A tryptophan, its broad indole ring projecting from a β-strand, was the most distinctive residue of the binding site on the ribosomal silencing factor RsfS from Candidatus Marinimicrobia. The binder was a helical miniprotein of 84 residues. All structures and binding changes described here were computational predictions, not observations.

Target sequence: MFEKIEIPKPTLEESLELATHIGQLALEKKAEDVRVLNVHNLTSITDVFVICSASSDVQVKAIADHILDEMSPYERPWHKEGYESREWILLDYVNVVVHIFHDSARKYYNLERLWADAEVIVLEDTDGPEDGLPESEKPLFDE

Starting binder: MEILSEERKEEIRRELLKMLGDIKKPDLENIKVADEIYRKAVKTYDSEELEKAGREFVLALQFGIAEIVEEYKKEFREALKKVQ

Computed backbone of the complex, before any changes:
């Protein structure tokens, strides 16, 4: 009768901390409009969505790869969807679900309107990289 | 009595299977209905396989690709049919 035992579920606070970390990983790859949606009281499938976007399919892939690489010592997603298309990539970390959109897909699907009752935390500097101080460790003059 | 009878569990299964079958497309109402099905299913049957299948179906609805939605719906339906 010994079966694989489910791990205790993270607290909402742990889920929000993980979501914030993932959102900051997205910002390191210059993701746009990074938002954390607290859906803990709205759905049973997860605690938090991380939603962000990028202006090119290359950047969408770069954001997803960075998150996957940085998270790999800690956990792997239960599910990935859309990775090859790069218009909308989903990374399912169970208590946190990450949505990485190409800009056109974000406007079209409007996932935030679907979850409009969620508490929203916006993760970004007010200054932005194009307005002054670079935030990336990568050289901006690498071309 | 706080434990569900086998008869009550079977009644719930029929209800959930009907509701699941009525979900045809990914829209806001159907995603909320799918979440309700998921919530009731995992509360009733305490099955890891059912929980995973239900979560993946609800997430697939948000993704909105019809072929993917139908595959995950099939998986969730089959898990629900066999759970005790």
């Amino acid at each position: 009768m010994f079966e694989k035992i489910e791990i205790p579920k993270p607290t909402l606070e742990e889920s929000l901390e993980l979501a914030t970390h993932i959102g900051q990983l997205a910002l390191e790859k210059k993701a746009e409009d990074v938002r954390v949606l607290n859906v803990h009281n709205l759905t049973s499938i997860t605690d938090v969505f991380v939603i962000c976007s990028a202006s090119s399919d290359v950047q969408v892939k770069a954001i997803a790869d960075h998150i996957l690489d940085e998270m790999s010592p800690y956990e792997r997603p239960w599910h990935k969807e859309g990775y090859e298309s790069r218009e909308w990539i989903l990374l399912d970390y169970v208590n946190v679900v990450v949505h990485i959109f190409h800009d056109s897909a974000r406007k079209y699907y409007n996932l935030e309107r679907l979850w409009a009752d969620a508490e929203v935390i916006v993760l970004e500097d007010t200054d932005g990289p194009e307005d002054g101080l670079p935030e990336s460790e990568k050289p901006l003059f690498d071309e | 009595m706080e434990i569900l009878s086998e008869e009550r569990k079977e009644e719930i299964r029929r209800e959930l299977l009907k509701m699941l079958g009525d979900i045809k497309k990914p829209d806001l109402e159907n995603i909320k209905v799918a979440d309700e099905i998921y919530r009731k299913a995992v509360k009733t049957y305490d099955s890891e396989e059912l929980e995973k299948a239900g979560r993946e179906f609800v997430l697939a609805l948000q993704f909105g690709i019809a072929e993917i939605v139908e595959e995950y719906k099939k998986e969730f339906r089959e898990a629900l049919k066999k759970v005790q």

That tryptophan, Trp88, lay against the binder's third helix, while the second helix met the target loop spanning Thr43 to Ile45. Each round made one or more swaps in the parent, the best design so far, which was replaced only when a variant outranked it. Throughout, swapped residues belong to the binder and their contact partners to the target.

The first round made the swap D35H in helix 2, where Asp35 had hydrogen-bonded to Thr43 and the backbone of Ser44. It was predicted to destabilize the complex severely. No reliable pose emerged, but a bulky, mostly neutral imidazole was probably a poor substitute for a carboxylate beside these hydrogen-bond donors.

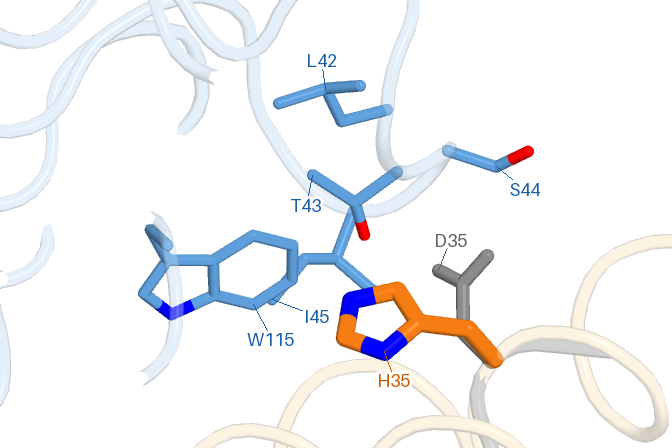
D35H overlaid on the parent's pose near target Thr43 and Ser44, with the old side chain gray, the new one orange and target residues blue. Dashes in these pictures mark polar contacts in a single prediction; the text follows the consensus of the predictions, so the two can differ.

F63T replaced a helix 3 phenylalanine that had rested against Glu81, Trp88 and Leu90. The variant was predicted to bind more weakly. Its placement was uncertain; in this particular parent, the ring may have supplied packing that nothing else made up for.

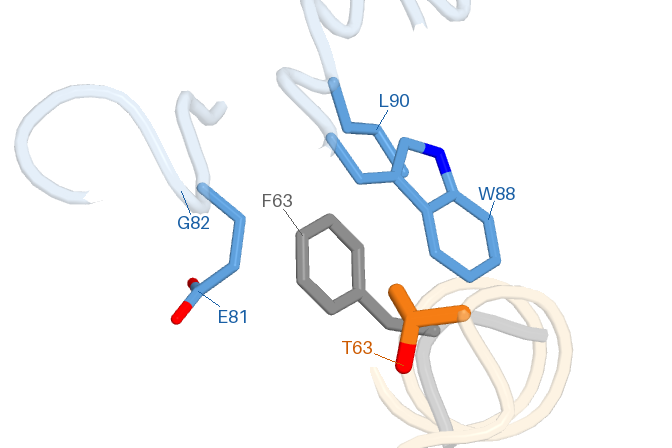
F63T on the parent's pose, beside target Glu81, Trp88 and Leu90.

Round three paired D35N, at the aspartate bonded to Thr43 and Ser44, with Y38D, at a tyrosine lying against Ser44 and Ile45. The result was a predicted loss. With no dependable structure, the cost of neutralizing position 35 could not be separated from that of exchanging a ring for an acid.

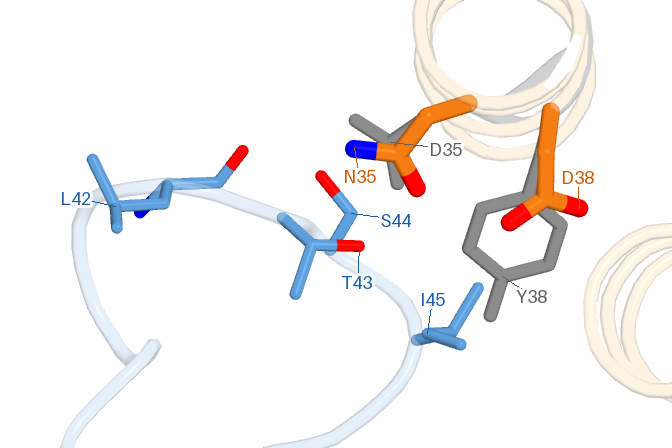
D35N and Y38D on the parent's pose, along target Leu42 to Ile45.

D35R and R39Q next altered the same aspartate and an arginine that had touched Ser44. This was expected to be a much weaker binder. It could not be placed with confidence, and although charge reversal at position 35 was a plausible cause, neither swap was tested alone.

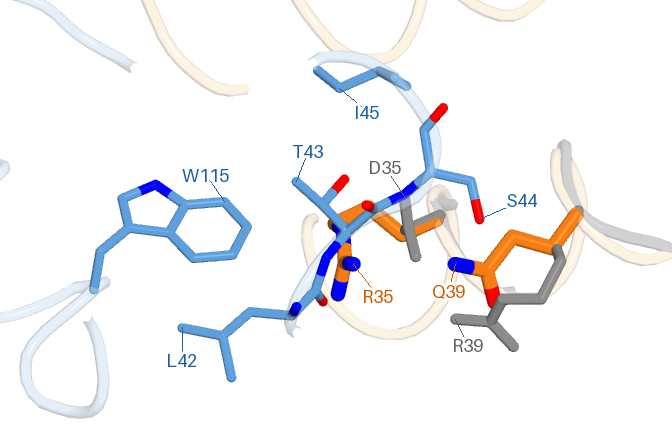
D35R and R39Q on the parent's pose, near target Thr43, Ser44 and Trp115.

In round five, L28E and R39E changed helix 2 residues that had contacted Leu114 and Ser44, respectively. A large predicted loss followed. The pose was unresolved, but the pair may have sacrificed hydrophobic packing while adding negative charge against an already acidic target.

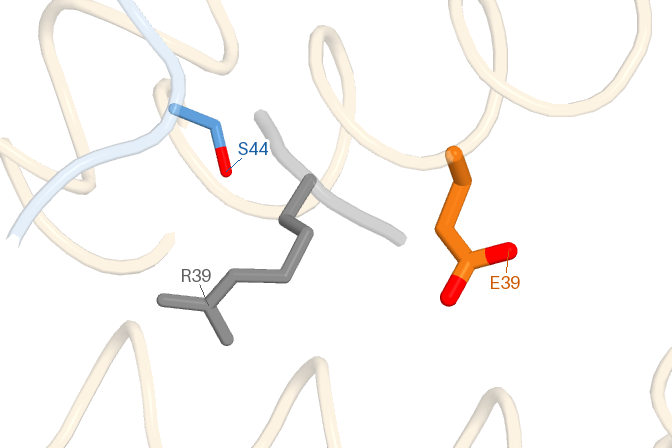
R39E on the parent's pose, beside target Ser44.

E56R reversed the charge of a helix 3 glutamate that had no consistent partner. The swap was predicted to stabilize the complex and was carried forward. Arg56 lay against His79, although binder Ile68 lost its contact with Glu81 and binder Tyr72 left His79. A cation probably suited the neighborhood of target Glu81 better than another acid.

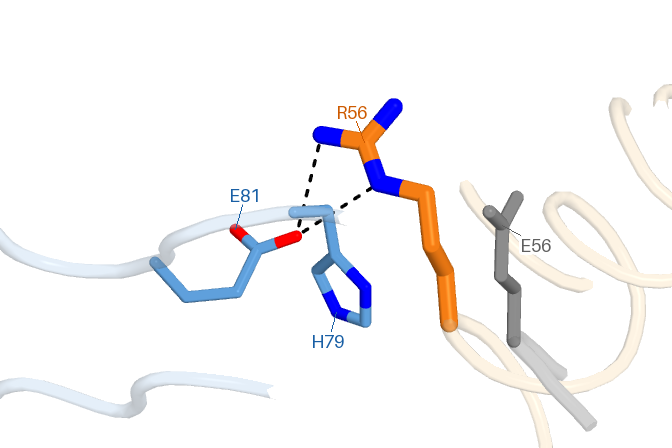
E56R with target His79 and Glu81.

In the new parent, Asp35 hydrogen-bonded to both Thr43 and Ser44, and round seven applied D35I. Binding was predicted to be weaker. Ile35 reached Trp115, but this nonpolar contact apparently did not repay the lost hydrogen bonds.

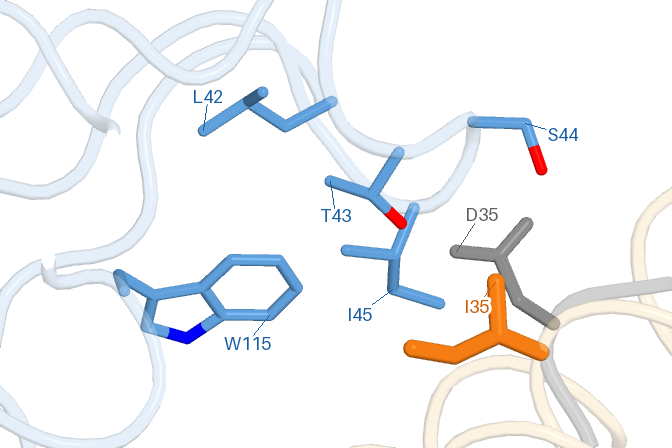
D35I among target Thr43, Ser44 and Trp115.

D35Y then put a phenol in place of the carboxylate held by Thr43 and Ser44. The variant was predicted to bind far more weakly. No trustworthy pose was found; like histidine, tyrosine was perhaps too bulky for the loop, besides lacking the negative charge.

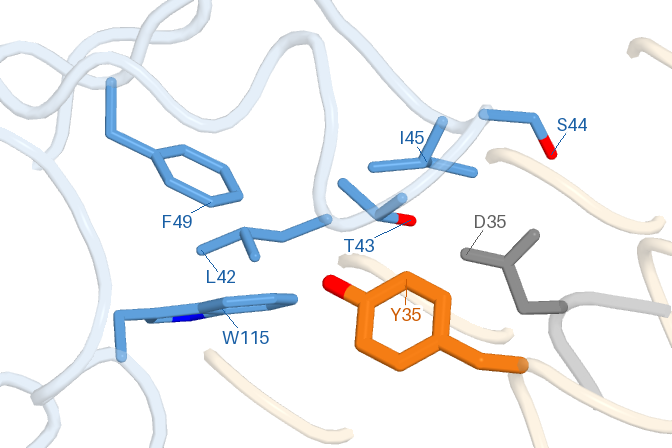
D35Y with target Thr43, Ser44, Phe49 and Trp115.

Round nine introduced F63S at a phenylalanine that by now lay against His99 and Leu111. It brought a predicted gain and was kept. Ser63 touched Trp88, binder Ile31 gained Trp115, and binder Gln62 met Phe49 and formed a backbone hydrogen bond with Trp115. Removing the ring may have let these neighbors settle closer. Threonine had been tried in a parent whose ring sat elsewhere, which might explain the opposite outcomes.

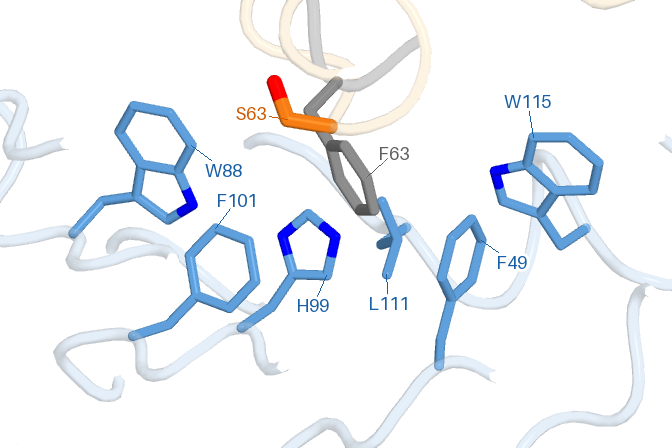
F63S amid target Trp88, His99, Leu111 and Trp115.

Q62R altered the adjacent glutamine, which had hydrogen-bonded to Thr43 and nestled against Phe49 and Trp115. The predicted loss was large. Arg62 retained only Phe49, while binder Ile31 lost Trp115 and binder Asp35 no longer packed against Ser44. A long, charged side chain seemingly fitted this partly aromatic site less well than a neutral amide.

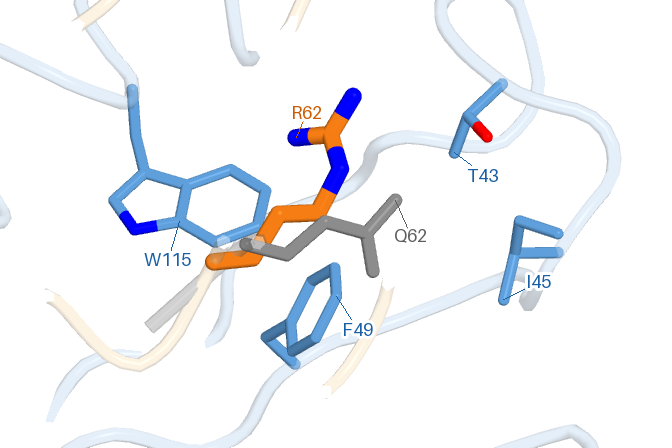
Q62R with target Thr43, Phe49 and Trp115.

Round eleven combined R56V with Y72I. Arg56 had touched His79 and by then formed a salt bridge with Glu81, to which Tyr72 of helix 4 was hydrogen-bonded. Together the swaps were predicted to destabilize the complex greatly. Val56 contacted His79 and Glu81, and Ile72 met Glu81 and Trp88, but neither could offer the acid a polar partner, a likely cost. Despite added packing elsewhere, binder Glu75 came close to the like-charged Glu81, and binder Asp35 lost hydrogen bonds to the target loop.

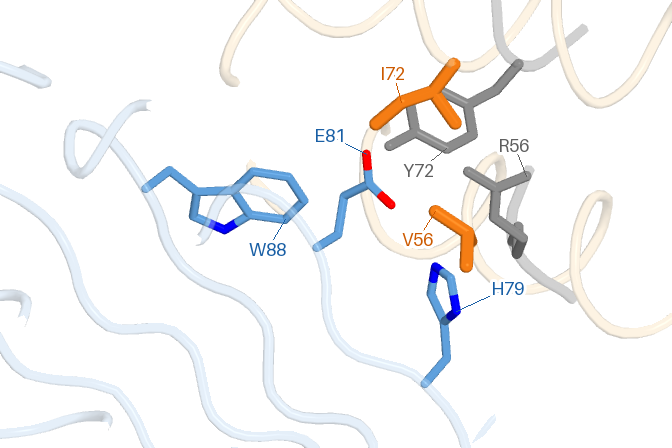
R56V and Y72I near target His79, Glu81 and Trp88.

R56N changed only the arginine that engaged His79 and Glu81. The product was expected to be a weaker binder. Asn56 stayed against His79 without the salt bridge, suggesting that charge and reach mattered here.

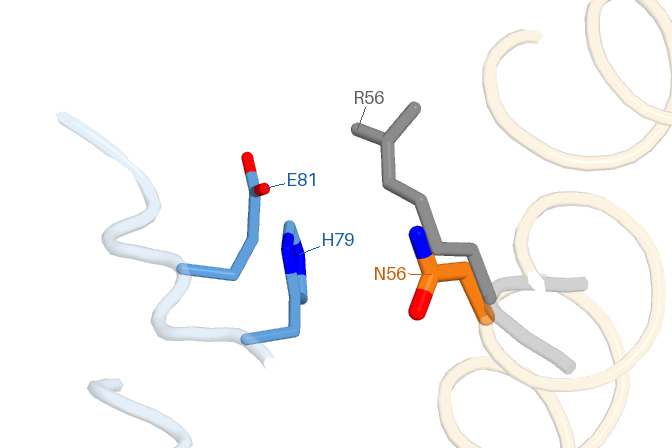
R56N beside target His79 and Glu81.

I65V shortened a binder loop residue that had packed among Trp88, Phe101 and Tyr109. The variant was predicted to bind more weakly. Val65 kept Trp88 and Tyr109 but fell short of Phe101, so isoleucine's extra carbon probably helped fill this aromatic cluster.

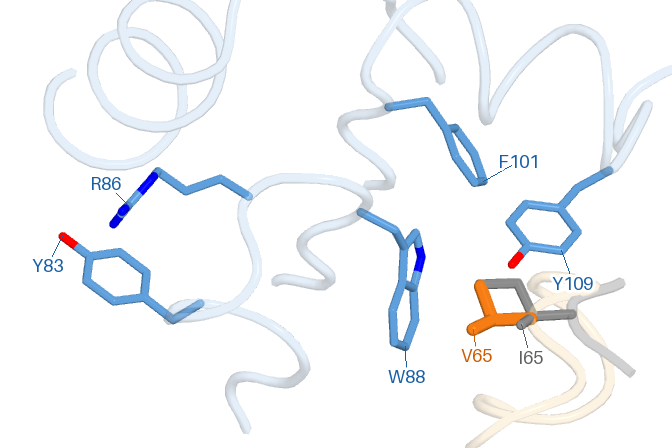
I65V among target Trp88, Phe101 and Tyr109.

In round fourteen, D35E lengthened the acid bonded to Thr43 and Ser44. This design was predicted to bind more tightly and became the parent. Glu35 preserved the hydrogen bonds and now packed against Ile45. Alone among the replacements at this position it retained the carboxylate, and its added methylene may have allowed a more comfortable fit.

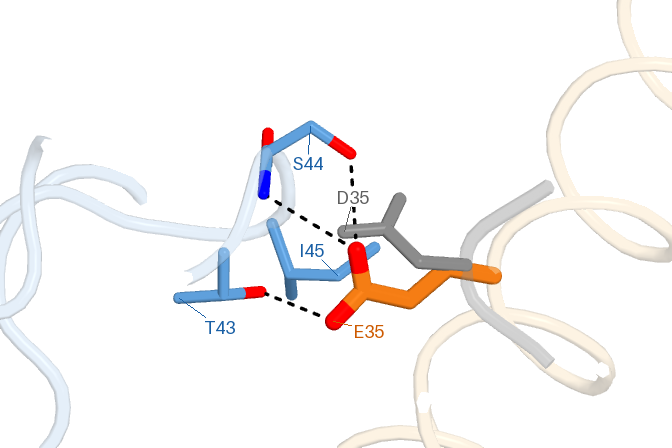
D35E against target Thr43, Ser44 and Ile45.

R39P and R55A came next. Arg39 had only grazed Ser44, whereas Arg55 had lain against Trp78, formed a salt bridge with Asp92 and hydrogen-bonded to the backbones of Ile45 and Val94. The pair gave a large predicted loss. No credible pose remained; removal of that polar network, distortion of helix 2 by proline, or both could have been responsible.

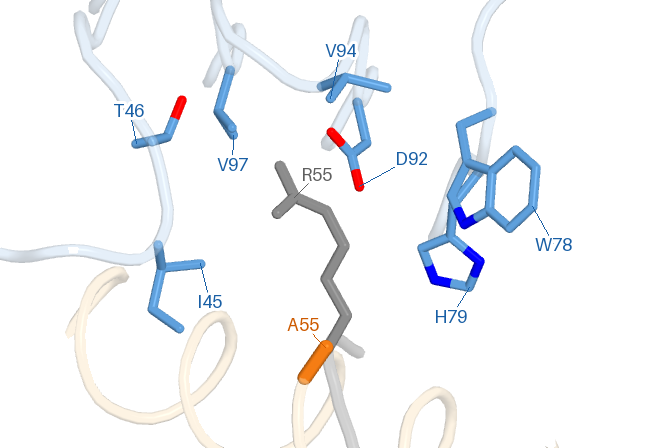
R55A on the parent's pose, near target Ile45, Trp78, Asp92 and Val94.

Round sixteen made K52Y and A60I in helix 3, where Lys52 had brushed Trp78 and His79 and Ala60 had lacked any lasting contact. The swaps were predicted to stabilize the complex, and both were kept. Tyr52 lay against Trp78 and His79, with a backbone hydrogen bond to the latter; Ile60 met Glu81 and Trp88; and binder Arg55 gained His79. Fuller coverage of the target's strands was the likely benefit, though neither swap could be credited alone.

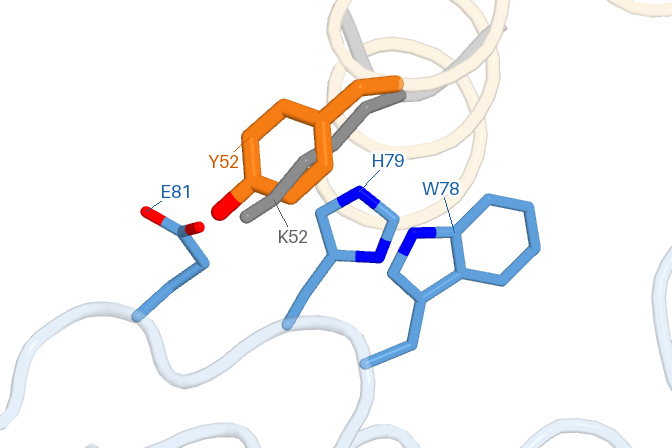
K52Y with target Trp78, His79 and Glu81.

That design, carrying D35E, K52Y, E56R, A60I and F63S, was the best overall and was expected to be a much stronger binder than the start.

Final binder: MEILSEERKEEIRRELLKMLGDIKKPDLENIKVAEEIYRKAVKTYDSEELEYAGRRFVLILQSGIAEIVEEYKKEFREALKKVQ

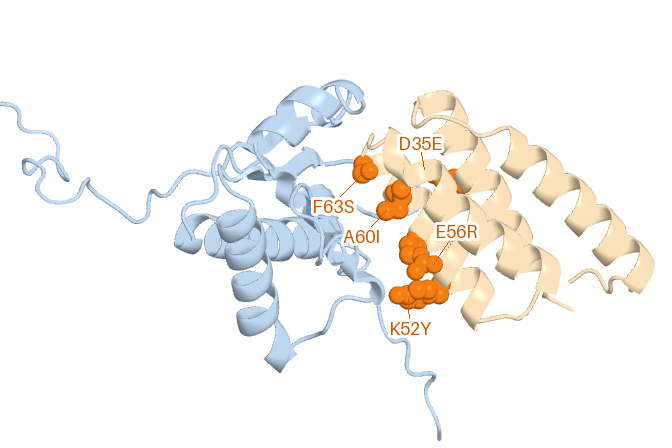
The whole final complex, with the target pale blue, the binder pale orange and side chains that differ from the start as orange spheres.

The predictions favored a binder with precise polar anchors set amid broad packing. The target's Thr43 and Ser44 were best served by a carboxylate at binder position 35, preferably glutamate, with glutamine at 62 linking Thr43 to Phe49 and Trp115. Arginines at binder positions 55 and 56 suited the target acids Asp92 and Glu81, and isoleucine at 65 suited the aromatic cluster around Trp88. Tyrosine at 52 and isoleucine at 60 were favored as a pair, and serine at 63 once Arg56 was present. Support for binder Leu28, Tyr38, Arg39, Arg55 and Tyr72 rested only on their contacts and on combined swaps. The predictions disfavored rings or nonpolar groups at 35, arginine at 62, a shorter side chain at 65, and loss of the positive charge at 56.